# Antibody substitutions against an ANTAR domain protein

Our target is an ANTAR domain-containing protein from Lentzea.

Target sequence: MATELDEPSSRQQRAIALEKLDNAVCTALAGIDEDEARRGLQEALAGCSAVHASVSPQVMGCVEAAGEHLRYGERMEARMLLTLAHRLLSRVSRPMAVPAPSTPGDVVLGR

Starting antibody Fv, with VH and VL each numbered sequentially: VH: QVQLQQSDAELVKPGASVKISCKASGYNFIFFFMHWAKQKPEQGLEWIGYIFPLLGETKYNEKFKGKATLTADKSSSTAYMQLNSLTSEDSAVYFCKRHRKGHWGQGTTLTVSS VL: DIQMTQSPASLSVSVGETVTITCRASENIDNDLAWYQQKQGKSPQLLVYAASNLEDGVPSRFSGSGSGTQYSLKINSLQSEDFGSYYCQHYNWDPQTFGGGTRLEIK

Co-folded model of the target and the binder:
Amino acid sequence: MATELDEPSSRQQRAIALEKLDNAVCTALAGIDEDEARRGLQEALAGCSAVHASVSPQVMGCVEAAGEHLRYGERMEARMLLTLAHRLLSRVSRPMAVPAPSTPGDVVLGR
Amino acid sequence: QVQLQQSDAELVKPGASVKISCKASGYNFIFFFMHWAKQKPEQGLEWIGYIFPLLGETKYNEKFKGKATLTADKSSSTAYMQLNSLTSEDSAVYFCKRHRKGHWGQGTTLTVSS
Amino acid sequence: DIQMTQSPASLSVSVGETVTITCRASENIDNDLAWYQQKQGKSPQLLVYAASNLEDGVPSRFSGSGSGTQYSLKINSLQSEDFGSYYCQHYNWDPQTFGGGTRLEIK
Repeated sequence: MATELDEPSSRQQRAIALEKLDNAVCTALAGIDEDEARRGLQEALAGCSAVHASVSPQVMGCVEAAGEHLRYGERMEARMLLTLAHRLLSRVSRPMAVPAPSTPGDVVLGR
Repeated sequence: QVQLQQSDAELVKPGASVKISCKASGYNFIFFFMHWAKQKPEQGLEWIGYIFPLLGETKYNEKFKGKATLTADKSSSTAYMQLNSLTSEDSAVYFCKRHRKGHWGQGTTLTVSS
Repeated sequence: DIQMTQSPASLSVSVGETVTITCRASENIDNDLAWYQQKQGKSPQLLVYAASNLEDGVPSRFSGSGSGTQYSLKINSLQSEDFGSYYCQHYNWDPQTFGGGTRLEIK
């Protein structure tokens, strides 16, 4: 019989990593220092990779592009991308309240 | 390495329409806003608008509403700008650019000649 | 719309001189300002972003400064390759707008 504690613990670690990614997205949306926001997003993505949490291509693309916009101080574009990322991550986990940045109209979520 | 390759110069008659292309490479096209700018000879630059290819969302400088139409083809990583009802005032160099300030295409010269 | 007033419109200067170009915004742009160099027949090239951050590969003789509504680009010890046109641009709010430009010519 395989160790059942390792299986639930691994699933919990992946869920926690995805929650930390969503928290980093929400922190960046709160308008904190742009360099700190970029660092937090990169750390959260690395955390997901370390435990093999599955980050969808759309979430990955939005977070990475938002980081590029934040590097240049392009806050409006970054906010649109991070809002999309949060909505996608919320469909994977329980919904969380998010400050009201603009809402994209026609996002197609691949699951 | 980001590259934006624009279509060739155009010589057109007043009243016509033209469609300028901007093919992107070196980055994930659909997740970045593509902006367009106009520069008349010996004059400053004007922002035309943007398209966000993932959602097809556009925003226009009021000056260019009705003049410019921005589209994108996600499968070819190409953004397009159509200019309608051309007059000599539309003669300019048009640039695509990936960020509000960042990487620029090489420019497309449009000459509207009667 | 936020208006950018760039001055001077032109300068005639010699190699080795120090030049300062200014831009004023009609409202606070929160350091969301870029400076570009444009050679004749070429696309603009980014020099400075976020008011004071030098883009990679730009010589250190270029520097940007300012805050709020007033910003400057300084070029120390002009080189022959620095002649051309310079533009400021804000990206704080839509529509983005550009300064009228500064033509920097050899004296």

Every complex here is modeled, and every binding outcome is a prediction rather than a measurement.

## VH L55F

We begin at VH Leu55, which rests against target Leu84, Pro104 and Val107. With L55F, the binder is a weaker predicted hit than the starting design, so leucine stays. Phenylalanine keeps only the Leu84 contact; perhaps its rigid ring fits this edge poorly.

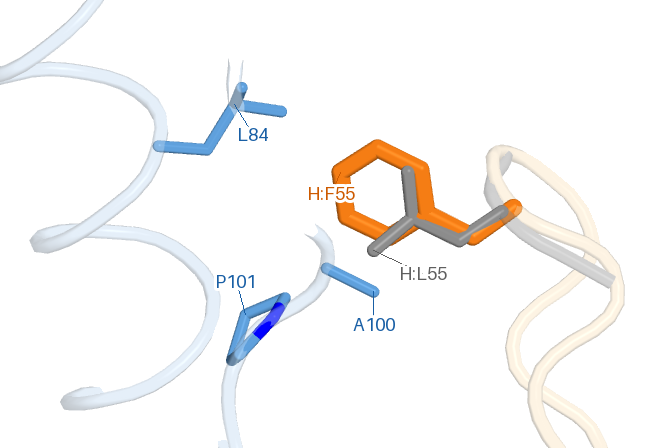
VH L55F near target Leu84, Ala100 and Pro101, with the old side chain gray, the new one orange and target residues blue. Each close-up shows one of several predicted models, with close polar atoms joined by dashes; only those that persist from model to model count as bonds in the text.

## VH F32Y

VH Phe32 lies against helical target residues Ala65 and Glu68. Were the binder to take on F32Y, predicted binding would improve, so we keep it. Tyrosine has the same partners, while VH Leu54 gains target Leu84 and VH Leu55 loses target Val107. The hydroxyl may suit these partly polar surroundings, though no new hydrogen bond appears.

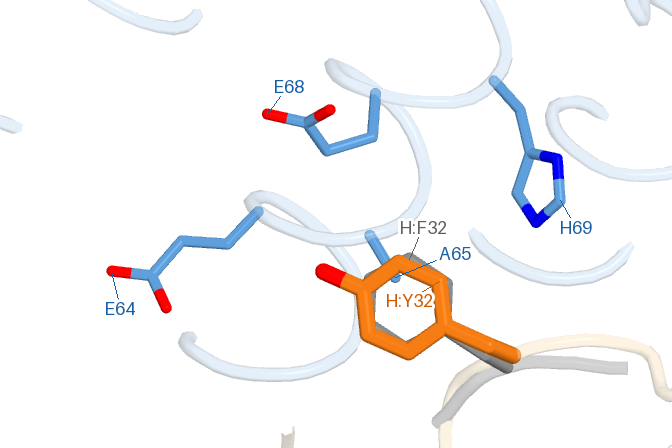
VH F32Y beside target Glu64, Ala65, Glu68 and His69.

## VH H99T and VL D94L

VH His99 hydrogen-bonds to target Glu74, and VL Asp94 grazes target Met76. With H99T and D94L, modeled affinity exceeds that of the best design so far, and both carry forward. Thr99 only brushes the target, but Leu94 and VH Tyr50 settle against Met76, whose backbone now hydrogen-bonds to VL Asn92. Covering that greasy methionine plausibly helps, although we cannot divide the credit.

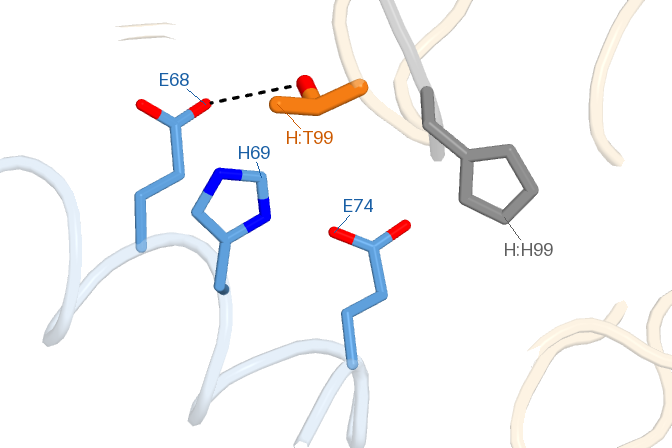
VH H99T near target Glu68, His69 and Glu74.

## VH Y50H and VL L94D

VH Tyr50 and VL Leu94 both touch target Met76. Y50H with L94D makes a weaker predicted hit, and we drop the pair. His50 has no stable contact, while Asp94 still meets the methionine. A charged, more polar covering probably suits it less well.

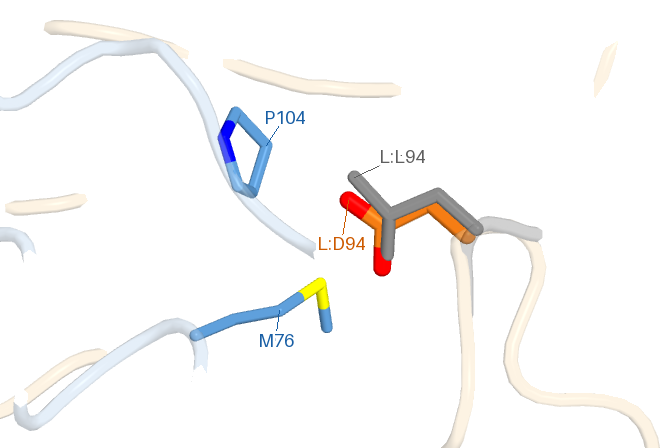
VL L94D with target Met76 and Pro104.

## VH R100G and K101P

In CDR-H3, VH Arg100 forms a salt bridge with target Glu74, and both it and VH Lys101 touch target Tyr72. Introducing R100G and K101P improves predicted binding, giving a new best design so far. Gly100 keeps a backbone hydrogen bond to Glu74, and Pro101 nestles against target Glu68 and Tyr72. Together they may shape the loop well enough to outweigh the lost salt bridge.

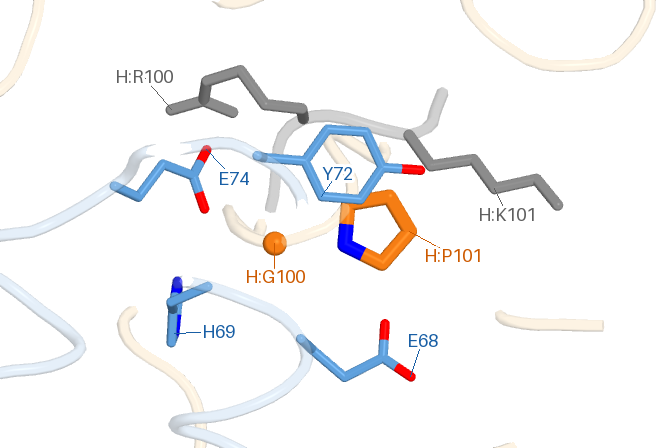
VH R100G and K101P with target Glu68, His69, Tyr72 and Glu74.

## VH E57I and VL Q96R

VH Glu57 skims target Met80, and VL Gln96 skims target Glu77. With E57I and Q96R, affinity is predicted to fall, so neither stays. Ile57 presses on Met80 and Arg96 pairs with Glu77, but VL Asn92 loses hydrogen bonds to the target backbone at Gly73 and Arg75. Either substitution could be responsible.

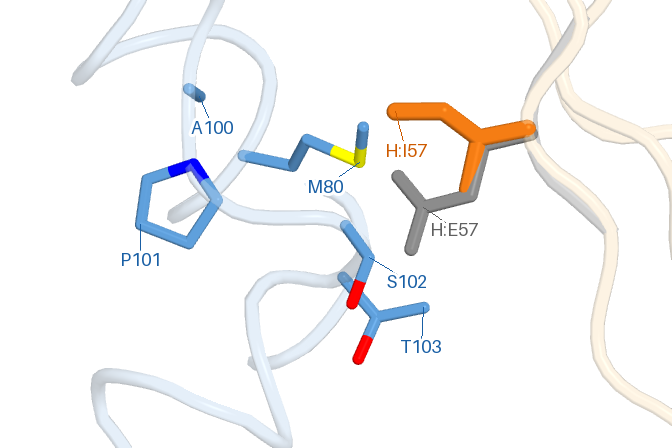
VH E57I near target Met80 and residues Ala100 to Thr103.

## VH Y50F

We return to VH Tyr50, against target Met76. The Y50F binder is a comparable predicted hit, so tyrosine remains. Phenylalanine touches both Met76 and target Met80, suggesting that the hydroxyl is dispensable.

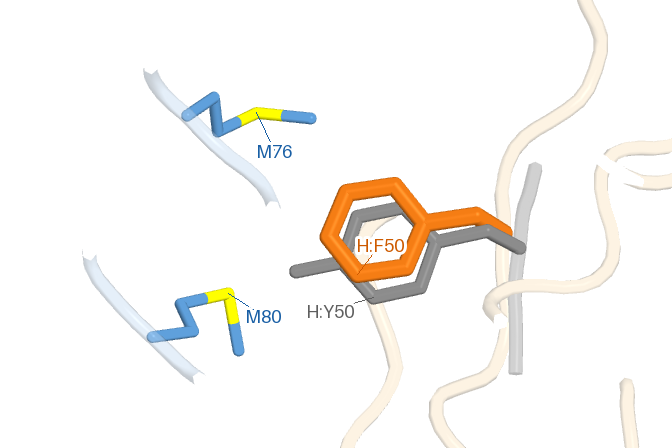
VH Y50F beside target Met76 and Met80.

## VH F33L and VL Y49P

VH Phe33 spans target Glu77, Met80 and Leu81; framework residue VL Tyr49 meets target Tyr72. Were we to adopt F33L and Y49P, predicted binding would be about the same, so we leave them. Leu33 retains Glu77 and Met80, and Pro49 still reaches Tyr72. Smaller nonpolar side chains apparently suffice.

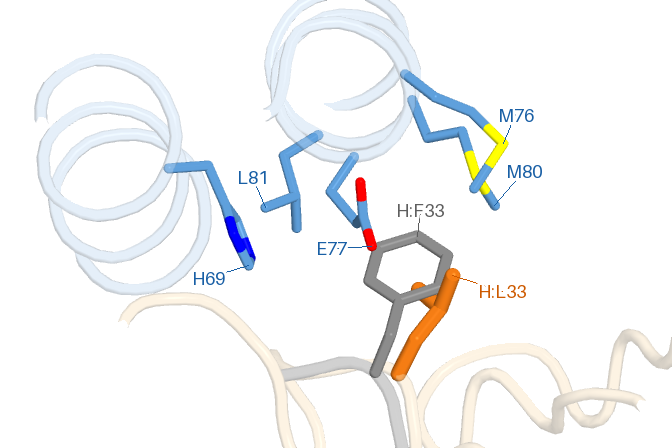
VH F33L near target Glu77, Met80 and Leu81.

## VH Y32L

VH Tyr32 covers target Ala65 and Glu68. The Y32L variant has lower computed affinity than the best design so far, and we discard it. Leucine trades Glu68 for target His69, and VH Leu54 loses target Leu84. Tyrosine's reach and polar tip may fit this helix better.

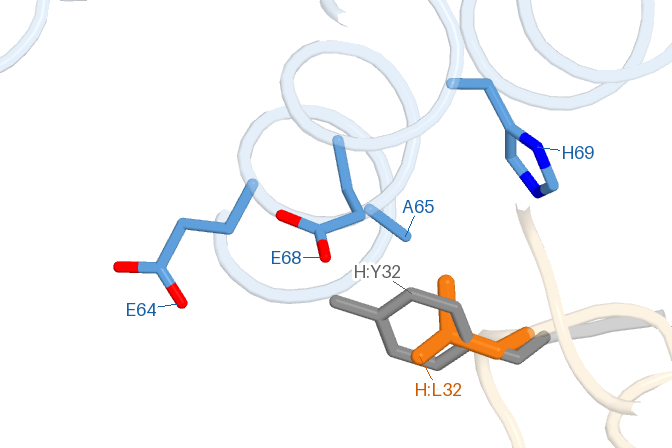
VH Y32L beside target Glu64, Ala65, Glu68 and His69.

## VH Y50H and VL N92Y

VH Tyr50 contacts target Met76, while VL Asn92 hydrogen-bonds to the backbone of target Gly73, Arg75 and Met76. Y50H with N92Y gives a weaker predicted hit and is set aside. His50 merely grazes target Glu77, and Tyr92 grazes Arg75. The lost backbone bonds may matter, but Y50H also appears in an earlier weaker pair.

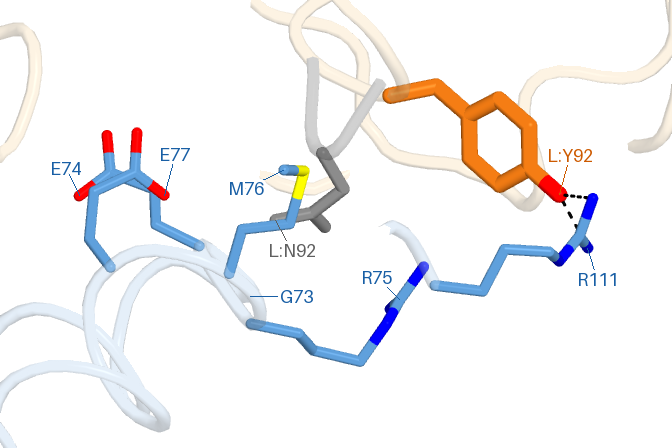
VL N92Y near target Gly73 through Glu77.

## VL D56R

VL Asp56 forms a salt bridge with target Arg71. Reversing its charge with D56R would leave predicted binding essentially unchanged, so aspartate stays. Two positive charges now sit close together without evident penalty; perhaps water screens them.

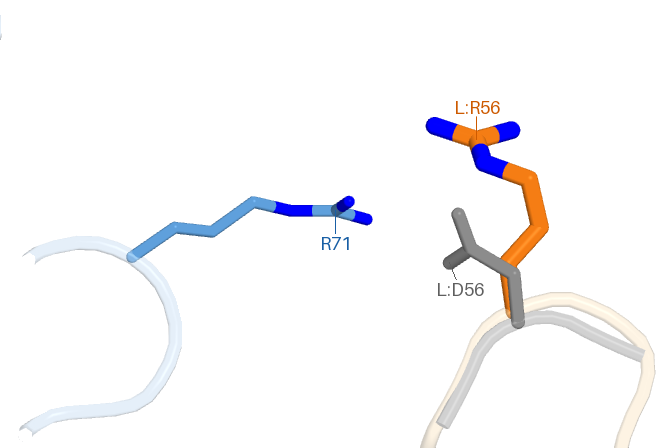
VL D56R beside target Arg71.

## VL Q96R

VL Gln96 lightly touches target Glu77. With Q96R alone, modeled affinity is about the same, and we keep glutamine. Arginine gains a salt bridge to Glu77 while VL Asn92 again loses two backbone bonds, so the effects may cancel. This points toward VH E57I as the earlier pair's liability.

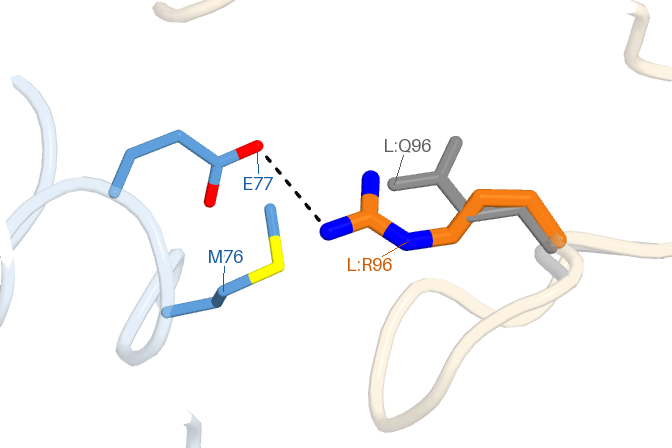
VL Q96R with target Met76 and Glu77.

## VH L55N and VL Y49H

VH Leu55 now only brushes target Leu84, and VL Tyr49 lies against target Tyr72. L55N with Y49H makes a comparable predicted hit, and neither is retained. Asn55 has no lasting contact, while His49 still meets Tyr72. Leucine seems to contribute little by this stage.

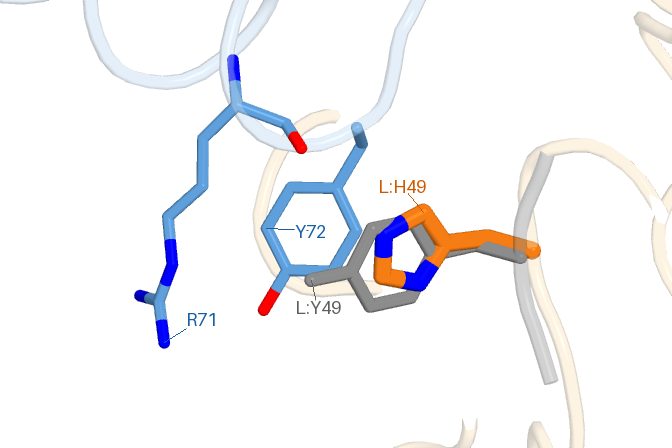
VL Y49H near target Arg71 and Tyr72.

## VH E57L

VH Glu57 sits just within reach of target Met80. Were the binder to take on E57L, predicted binding would weaken, so glutamate stays. Leucine makes little contact, and elsewhere VH His35 loses its hydrogen bond to target Glu77 and VH Phe33 loses target Leu81. A hydrophobic residue here may unsettle its neighbors.

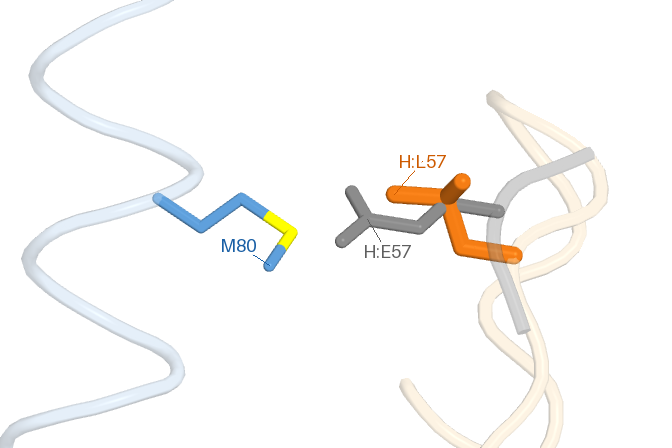
VH E57L beside target Met80.

## VH F33G and G100M

VH Phe33 covers target Glu77, Met80 and Leu81, while VH Gly100 bonds through its backbone to target Glu74. With F33G and G100M, computed affinity is far lower, and we reject both. Gly33 loses all steady contact. Met100 keeps the backbone bond and reaches target Tyr72, which loses VL Leu46 and Glu55. An emptied hydrophobic patch and a crowded loop could both contribute.

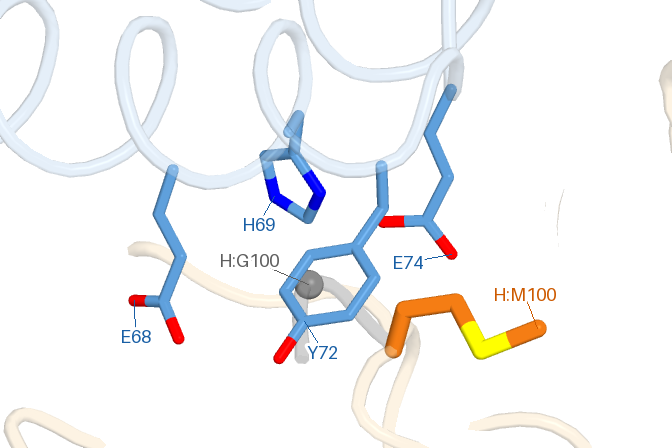
VH G100M with target Glu68, His69, Tyr72 and Glu74.

## VH Y32F and G100R

VH Tyr32 rests on target Ala65 and Glu68, and VH Gly100 hydrogen-bonds to target Glu74. Reverting them with Y32F and G100R yields a weaker predicted hit, so both stay as they are. Arg100 regains its salt bridge, but the pose shifts: Phe32 moves to target His69, and VH Phe31 leaves target Gln58 and Cys62. The salt bridge seemingly cannot compensate for that rearrangement.

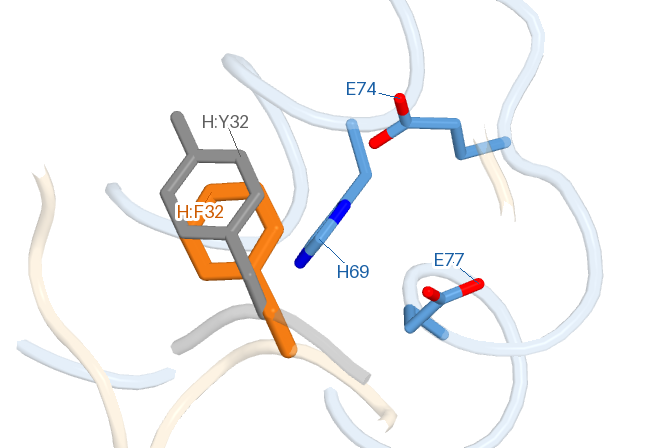
VH Y32F near target His69, Glu74 and Glu77.

## What this target wants

The best design overall carries VH F32Y, H99T, R100G and K101P, plus VL D94L. It is predicted to bind far better than the start, with a confidently modeled interface.

Final sequence: VH: QVQLQQSDAELVKPGASVKISCKASGYNFIFYFMHWAKQKPEQGLEWIGYIFPLLGETKYNEKFKGKATLTADKSSSTAYMQLNSLTSEDSAVYFCKRTGPGHWGQGTTLTVSS VL: DIQMTQSPASLSVSVGETVTITCRASENIDNDLAWYQQKQGKSPQLLVYAASNLEDGVPSRFSGSGSGTQYSLKINSLQSEDFGSYYCQHYNWLPQTFGGGTRLEIK

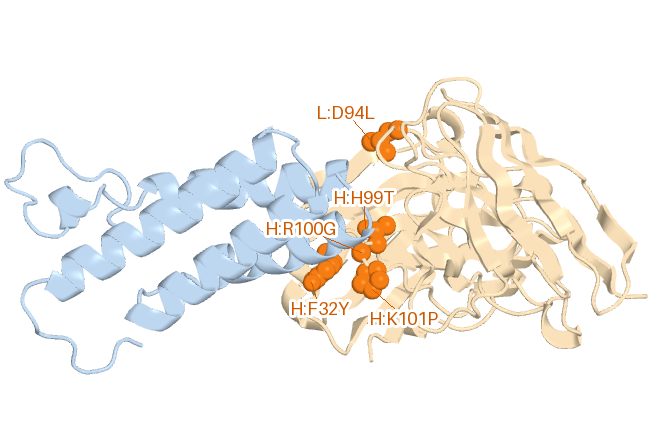
The final complex, with the target pale blue, the binder pale orange and substituted side chains as orange spheres.

Along the target's helices, the predictions favor nonpolar coverage. VH Phe31 covers target Gln58 to Cys62, and tyrosine is preferred at VH 32, over target Ala65 and Glu68. VH 33 appears to need a substantial hydrophobe against target Met80. Around target Met76, the favored combination is tyrosine or phenylalanine at VH 50 with leucine at VL 94.

From target Tyr72 to Glu77, the models favor compact residues and hydrogen bonds. VH Gly100 and Pro101 fit against Glu74 and Tyr72, VH His35 and Thr99 bond to Glu77, and VL Asn92 grips the target backbone.

The predictions argue against phenylalanine at VH 55 and greasy residues at VH 57. Less certainly, since these come in pairs, they disfavor histidine at VH 50, glycine at VH 33, bulk at VH 100 and tyrosine at VL 92. Adding a salt bridge, in these models, is no guarantee of tighter binding.